The starting design is a nanobody that lies against a loop-rich patch of a bacterial kinase inhibitor, touching it with CDR2, CDR3 and part of its framework. All structures and binding effects described here are computed, and none has been measured.

Target sequence: MLKEPSLKLESPEFLSGTPIPSRYTCDGKNVNPPLEISNVAPGMVSFALIMDDPDAPGGIWTHWVKWNIPPETRVIKEGEEPKGVSGKGSSESSKYDGPCPPRGHPHRYVFKLYALDIILALPEGGSRNELEEALAGHVLQETETCRALRTLIAVG

Starting nanobody: DVQLVESGGGLVQPGGSLRLSCAASGFTDSSAVMGWFRQAPGKEREFIGGIISSLDMIYYAVSVKGRFTISRDNSKNTLYLQMNSLRPEDTAVYYCAADTSFLGLSLNSADYWGQGTLVTVSS

This is the structural model for those sequences.
């Protein structure tokens, strides 16, 4: 299935399907990677962003939850949380919490971006599931995935 | 009993400015999501910008970013739209809208609408 054929989320620091640099993980600075948004359709009013690890042993582990990101946003700078409302990930962090798998088994880290036709009233600190319920029926475009592979455990 | 009344529409030349007002009454909760939509002749109604009062956050459609400014005056319970550098494609009926159900503000979620005020941008 073609995603709403134009929305794209990329990082200049890694290609989808390749290892995420340790800088963006618990083995480094643990800051958000730079992200670039392109092919945005007219008529959208906000973005929502979720980063998940679907391969976590206890089920999906959520690393980053943001919504009401301004519709003009095209660049999210490294280490700079985008404007918008912050939700809580599985660690209860209100900010990016990078990959930190305890073992050498590969995990996928999936960045998902939604272009919405709504400015959500959902309060700060909402969960991933609350966001998914709130955005239902309001998605104009979404990325299929922007994947990064597992973190390498830091040596030292 | 919520009511929204727009005013300030009119005829303006390209490059000109206009300030719209939306007088709100019947609100008991300042955390309502409010905003502006417009409908050009023969087109669908579209989002212009909005404010989430409880978060003091303001959003603009990409087409008006940098030209339009939303503000409010809490003492008058009034929402404003300052429109600068107006273009013929800004010609539309402008609507104030609100969502008090805490879903958010979209064309489908707004539960209160004003009657609209006409803005015509013409040389």
């Amino acid at each position: 299935m073609l995603k709403e054929p134009s929305l794209k989320l990329e990082s200049p620091e890694f290609l989808s399907g390749t290892p995420i640099p340790s800088r963006y993980t618990c083995d480094g600075k643990n800051v958000n990677p730079p992200l670039e948004i392109s092919n945005v359709a007219p008529g959208m009013v906000s973005f929502a962003l979720i980063m998940d690890d679907p391969d976590a042993p206890g089920g999906i582990w959520t690393h980053w939850v943001k919504w009401n990101i301004p519709p003009e946003t095209r660049v999210i700078k490294e280490g700079e949380e985008p404007k918008g409302v912050s939700g809580k990930g599985s660690s209860e962090s209100s900010k990016y919490d990078g990959p930190c798998p305890p073992r050498g088994h590969p995990h996928r880290y999936v960045f998902k971006l939604y272009a919405l036709d709504i400015i959500l009233a959902l309060p700060e600190g909402g969960s991933r599931n609350e966001l998914e319920e709130a955005l239902a029926g309001h998605v104009l475009q979404e990325t299929e995935t922007c994947r990064a592979l597992r973190t390498l455990i830091a040596v030292g | 009993d919520v009511q929204l009344v727009e005013s300030g529409g009119g005829l303006v030349q390209p490059g000109g400015s206009l300030r719209l007002s939306c007088a709100a009454s019947g609100f008991t909760d300042s955390s309502a999501v409010m905003g502006w939509f417009r409908q050009a002749p023969g087109k669908e109604r579209e989002f212009i910008g909005g404010i989430i009062s409880s978060l003091d956050m303001i959003y603009y459609a990409v087409s008006v970013k940098g030209r339009f400014t939303i503000s409010r005056d809490n003492s008058k319970n009034t929402l404003y739209l300052q429109m600068n550098s107006l273009r013929p494609e800004d010609t539309a009926v402008y609507y104030c809208a609100a969502d008090t159900s805490f879903l958010g503000l979209s064309l489908n979620s707004a539960d209160y609408w004003g009657q609209g005020t006409l803005v015509t941008v013409s040389s």

Residues are numbered sequentially along each chain, not by an antibody scheme. The binder's F47, I52 and Y59 gather around target I119, while its L103 and L105 form backbone hydrogen bonds with target A121 and I119, respectively. Binder M57 rests against target G84 and V85, and binder V62 and K65 meet target E72. Each variant is compared with the parent sequence, meaning the best design so far.

## Variant 1: position 104

What does G to S at position 104, in CDR3, do? It is predicted to be severely damaging and is dropped. The glycine grazes the target stretch from I118 to A121, whereas the serine variant cannot be placed reliably. In this parent, the loop may depend on glycine's small size or backbone freedom.

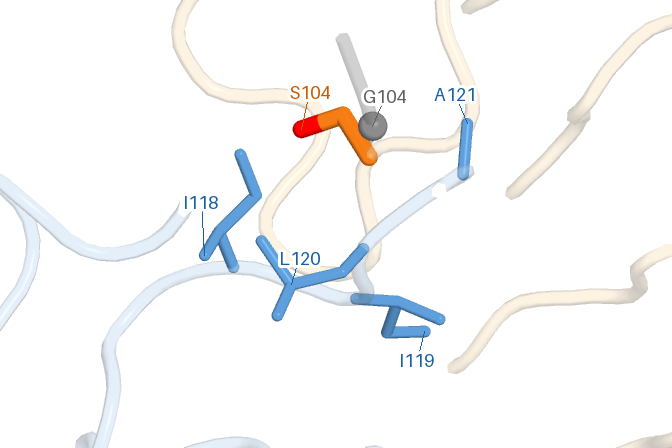
G to S at position 104 is overlaid on the parent's pose, with the old residue gray, the new orange and target I118 to A121 blue. Only one of the repeated predictions is pictured each time, with dashes for its possible hydrogen bonds; only those that persist from model to model count as bonds in the text.

## Variant 2: position 104

How does the hydrophobic edit G to L at position 104 compare? It underperforms badly in silico, so glycine stays. Although target I118, I119 and L120 are nonpolar neighbours, no dependable binding arrangement emerges, perhaps because leucine lacks room.

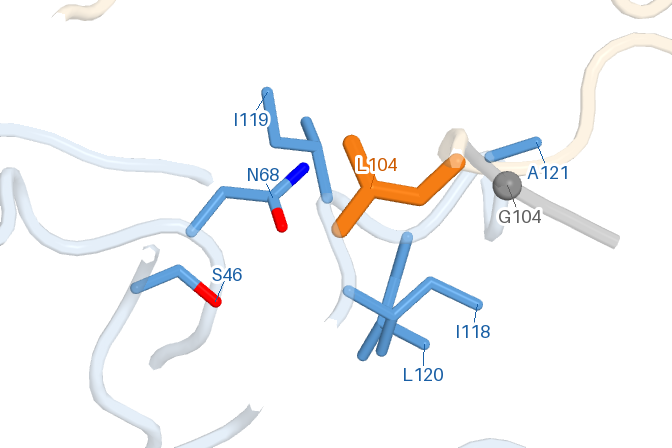
G to L at position 104 is overlaid on the parent's pose, beside target S46, N68 and I118 to A121.

## Variant 3: position 50

What follows from G to H at position 50, in CDR2? The edit is expected to reduce affinity sharply and is discarded. Glycine lies just within reach of target I119, and with histidine the binder's placement becomes uncertain. A ring here plausibly crowds that isoleucine.

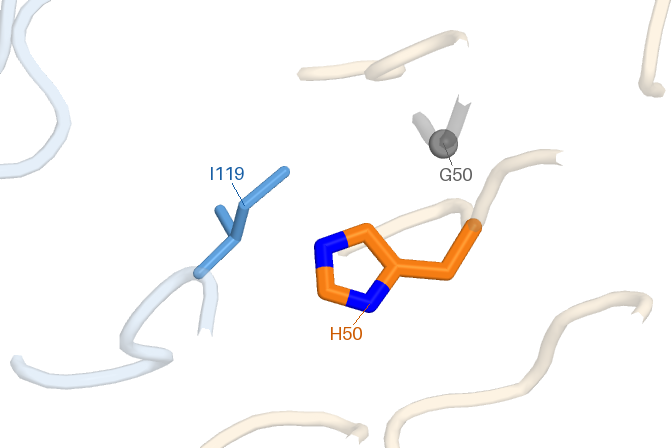
G to H at position 50 is shown with target I119.

## Variant 4: position 104

How does G to I at position 104 fare? It falls far below the parent sequence in silico and is set aside. Glycine's light contact with target I118 to A121 again gives way to an unreliable pose. Isoleucine branches close to the backbone, which may restrict the loop.

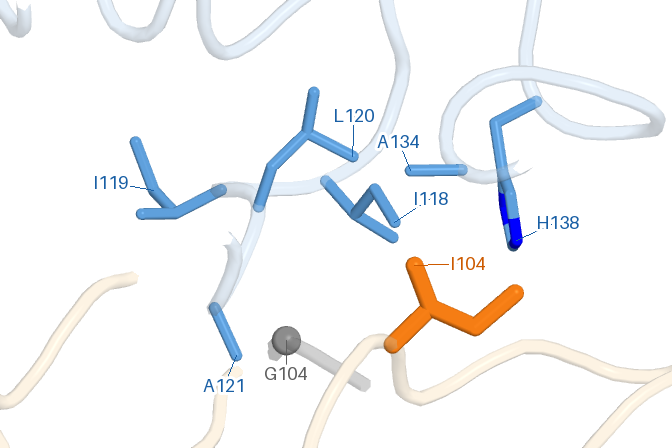
G to I at position 104 appears among target I118 to A121, A134 and H138.

## Variant 5: position 109

Does S to T at position 109, in CDR3, matter? It is predicted to be advantageous and enters the parent sequence. Serine only brushes target I118, while threonine brushes H138 too. The added methyl group may improve the fit, though such faint contacts explain little.

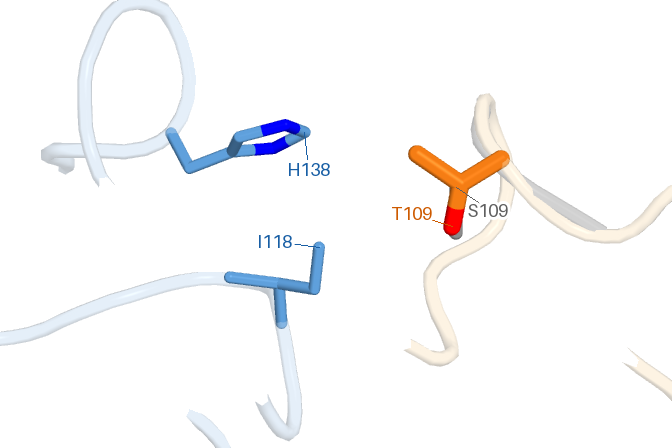
S to T at position 109 is shown with target I118 and H138.

## Variant 6: positions 103 and 108

What happens when CDR3 takes both L to K at position 103 and N to K at position 108? The pair is expected to enhance affinity, and both edits carry forward. Position 103 keeps its backbone hydrogen bond with target A121. Where N108 has no lasting contact, K108 forms a salt bridge with target D117, hydrogen-bonds to the backbone of G137 and leans on H138. Lysine's reach and positive charge suit that site, but neither edit is tested alone.

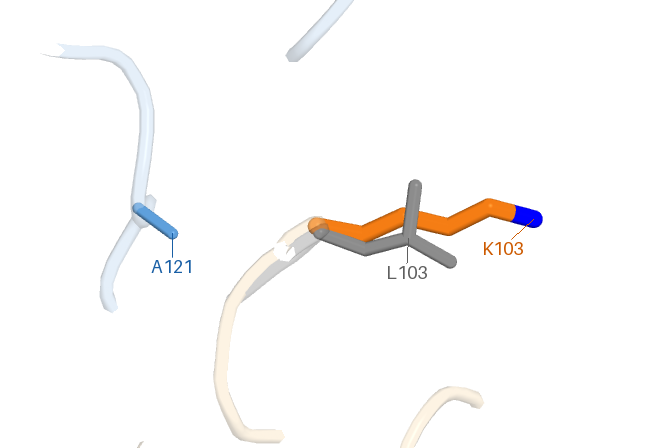
L to K at position 103 is shown with target A121.

## Variant 7: position 102

What comes of removing a CDR3 ring through F to G at position 102? The variant outperforms in silico and becomes the parent sequence. Both residues merely skim target A121, so the contacts do not explain the gain.

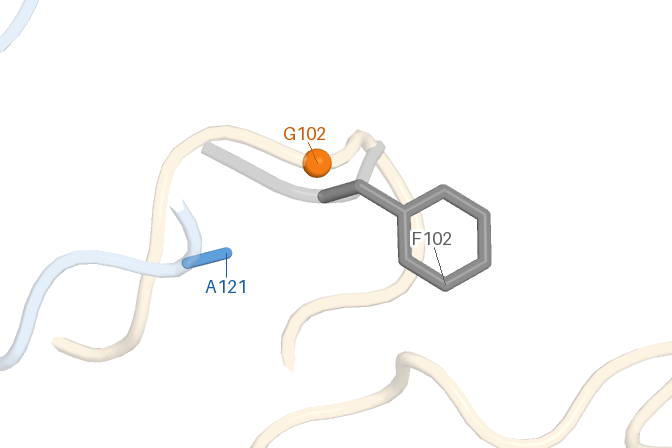
F to G at position 102 appears beside target A121.

## Variant 8: position 105

How does the interface respond to L to D at position 105, in CDR3? The edit is predicted to be damaging, so leucine remains. The backbone hydrogen bond moves from target I119 to A121, and aspartate touches target A134. As the binder shifts, its F37 and F47 reach target I118, but its I52 leaves I119. A charge may be poorly suited to this nonpolar stretch.

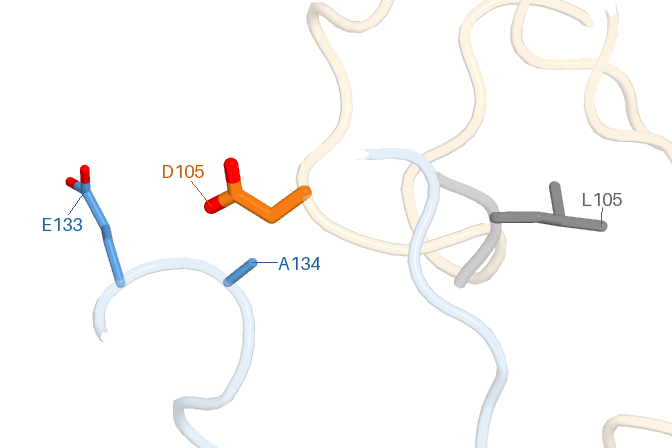
L to D at position 105 is shown near target E133 and A134, with the old binder overlaid on the new pose.

## Variant 9: position 105

And L to W at position 105? It also underperforms in silico and is rejected. Tryptophan retains the backbone bond to target I119 and presses against I119 and A121, but the binder moves. Despite new contacts elsewhere, binder F47 loses target V45 and binder I52 loses I119, suggesting that the bulky ring disturbs the wider fit.

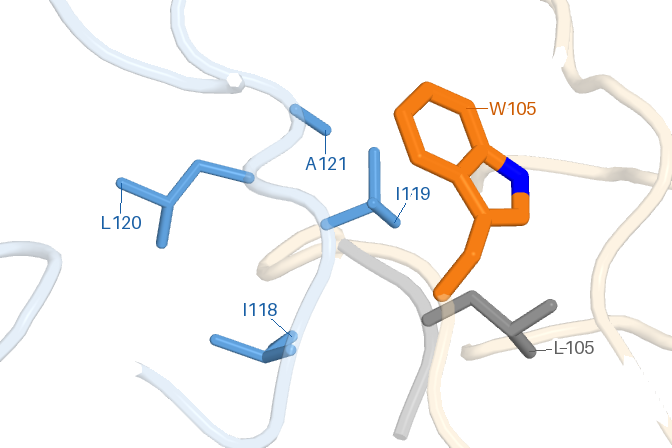
L to W at position 105 is shown along target I118 to A121.

## Variant 10: position 59

What is the effect of Y to Q at position 59, in CDR2? Enhanced affinity is expected, and the edit is kept. Tyrosine hydrogen-bonds to the backbone of target N68 and contacts P70 and I119. Glutamine instead bonds to the backbone of target V45 and contacts P71 and I119. Binder L55 also gains target P123, and binder M57 gains N68, so the slimmer side chain may let CDR2 settle more snugly.

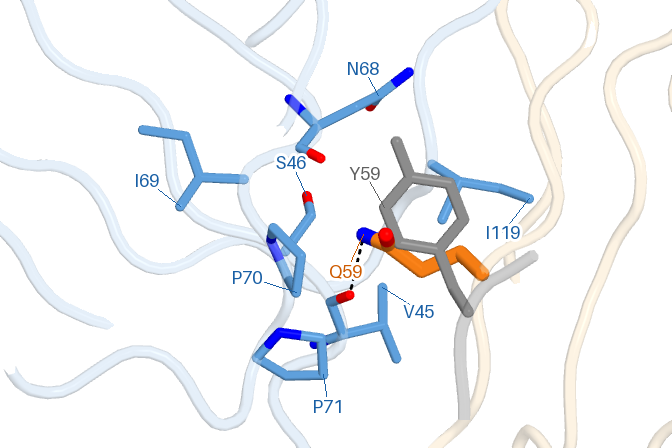
Y to Q at position 59 appears with target V45, S46, N68 to P71 and I119.

## Variant 11: positions 104 and 107

What if G to S at position 104 accompanies L to A at position 107? The combination is predicted to be tolerated, with no clear gain, so the parent sequence stands. Serine rests against target I118 and L120, which glycine only grazes, and position 107 has no steady contact either way. Serine's earlier penalty therefore seems to depend on context, with A107 or the intervening edits possibly accommodating it.

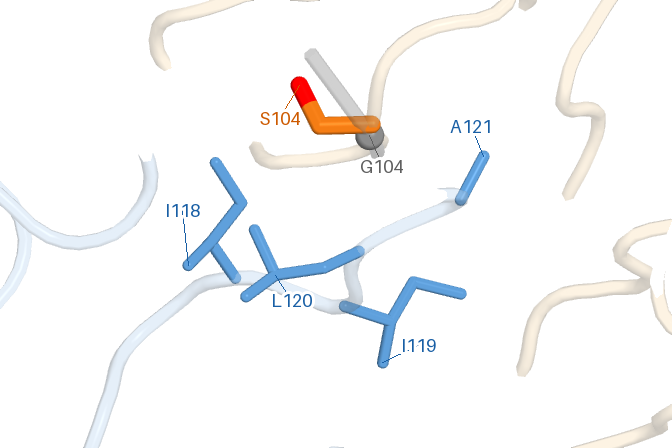
G to S at position 104 is shown along target I118 to A121.

## Variant 12: positions 52 and 103

How do I to N at position 52 and K to Y at position 103 fare together? They are expected to reduce affinity greatly, and neither is kept. Position 103 retains its backbone bond with target A121, but asparagine in CDR2 gives up isoleucine's contact with target I119. Binder V33 loses I119 too. Poorer hydrophobic packing is a plausible cause, although the edits are not separated.

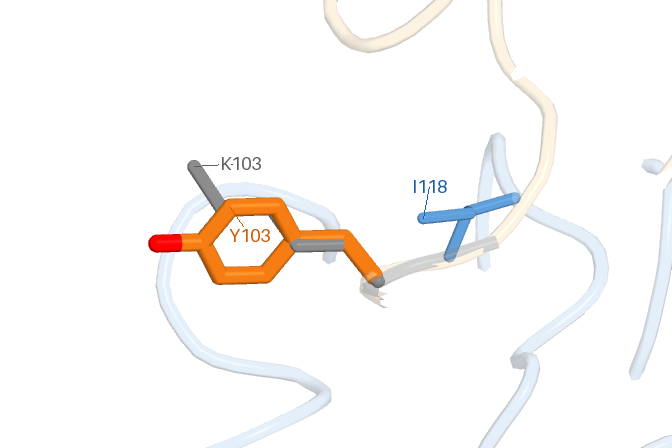
K to Y at position 103 is shown with target I118.

## Variant 13: positions 57 and 102

What about M to S at position 57 with G to Y at position 102? This variant underperforms in silico and is dropped. Methionine spans target N68, G84 and V85, whereas the short serine holds no steady contact. Tyrosine, like glycine, only skims target A121. The loss could reflect the missing methionine, the return of a ring at 102, or both.

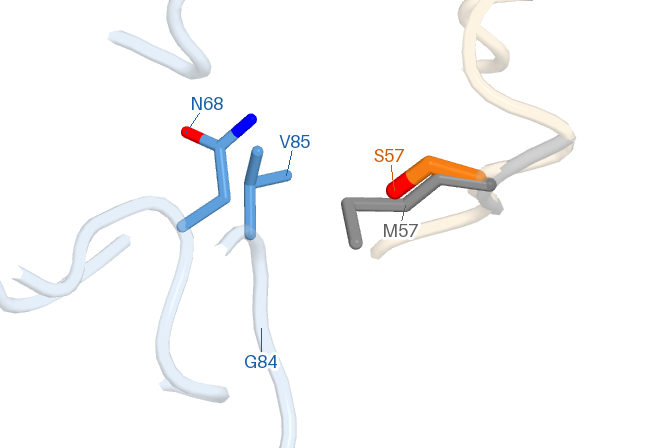
M to S at position 57 appears with target N68, G84 and V85.

## Variant 14: position 50

Does G to A at position 50 change things? It is predicted to be tolerated without benefit, so glycine stays. Both residues lightly touch target I119. Binder V33 and L105 lose their packing against I119, while binder L55 gains target A121. There appears to be room for a methyl group, though not for histidine's ring.

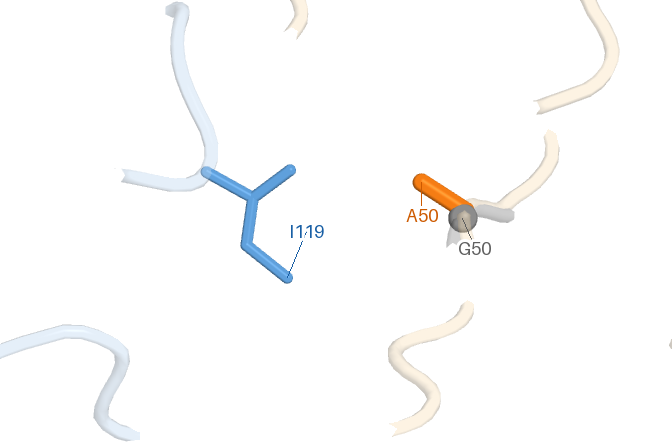
G to A at position 50 is shown with target I119.

## Variant 15: position 52

Where does I to T at position 52 lead? Reduced affinity is expected, and isoleucine is retained. Its packing against target I119 gives way to glancing contacts with N68, I119 and L120. Threonine is similarly branched but smaller and more polar, which suggests that this position needs nonpolar bulk.

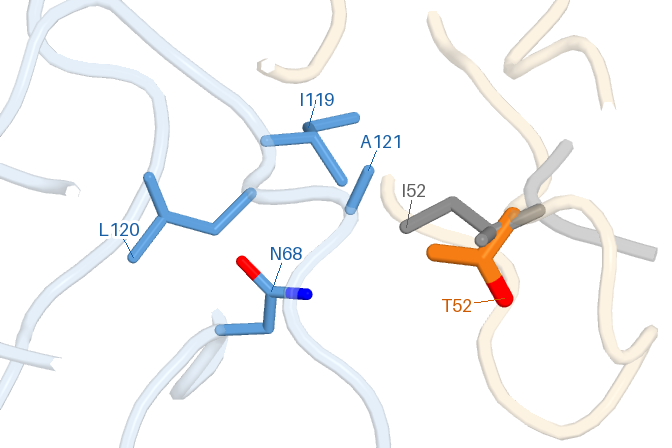
I to T at position 52 appears among target N68, I119, L120 and A121.

## Variant 16: position 102

What does G to R at position 102 bring? It performs about as well as the parent sequence in silico and is not adopted. Arginine, like glycine, hardly meets target A121, and binder V33 slips off target I119 without evident cost.

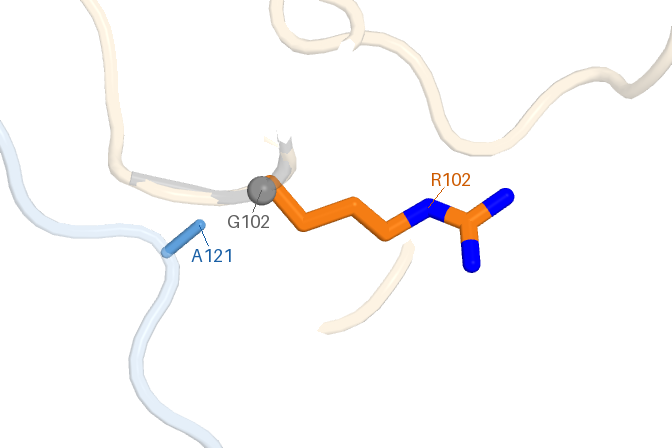
G to R at position 102 is shown beside target A121.

## The resulting design

The best design comes from variant 10 and far outperforms the start in silico. It carries Y to Q at position 59, F to G at position 102, L to K at position 103, N to K at position 108 and S to T at position 109.

Final sequence: DVQLVESGGGLVQPGGSLRLSCAASGFTDSSAVMGWFRQAPGKEREFIGGIISSLDMIQYAVSVKGRFTISRDNSKNTLYLQMNSLRPEDTAVYYCAADTSGKGLSLKTADYWGQGTLVTVSS

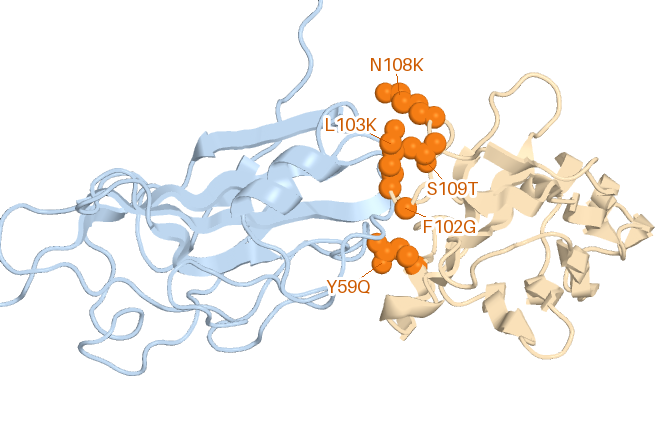
The final complex shows the target in pale blue and the binder in pale orange, with side chains that differ from the start as orange spheres.

The predictions favor a binder that surrounds target I119 with nonpolar side chains, supplied here by V33, F47, I52 and L105, while the backbone at 103 and 105 pairs with target A121 and I119. Around this core, they favor glutamine at 59 to reach the backbone of target V45, and threonine at 109. A long nonpolar residue at 57 and a lysine at 108 facing target D117 also look useful, though that evidence comes from paired edits. In the framework, V62 meets target P71 and E72, and K65 forms a salt bridge with E72.

The predictions argue against smaller polar residues at 52, aspartate or tryptophan at 105, and phenylalanine at 102, where glycine or arginine serves. They favor keeping the residues closest to the target's I119 loop small: glycine or alanine at 50, and glycine at 104, where serine is tolerated only alongside other edits.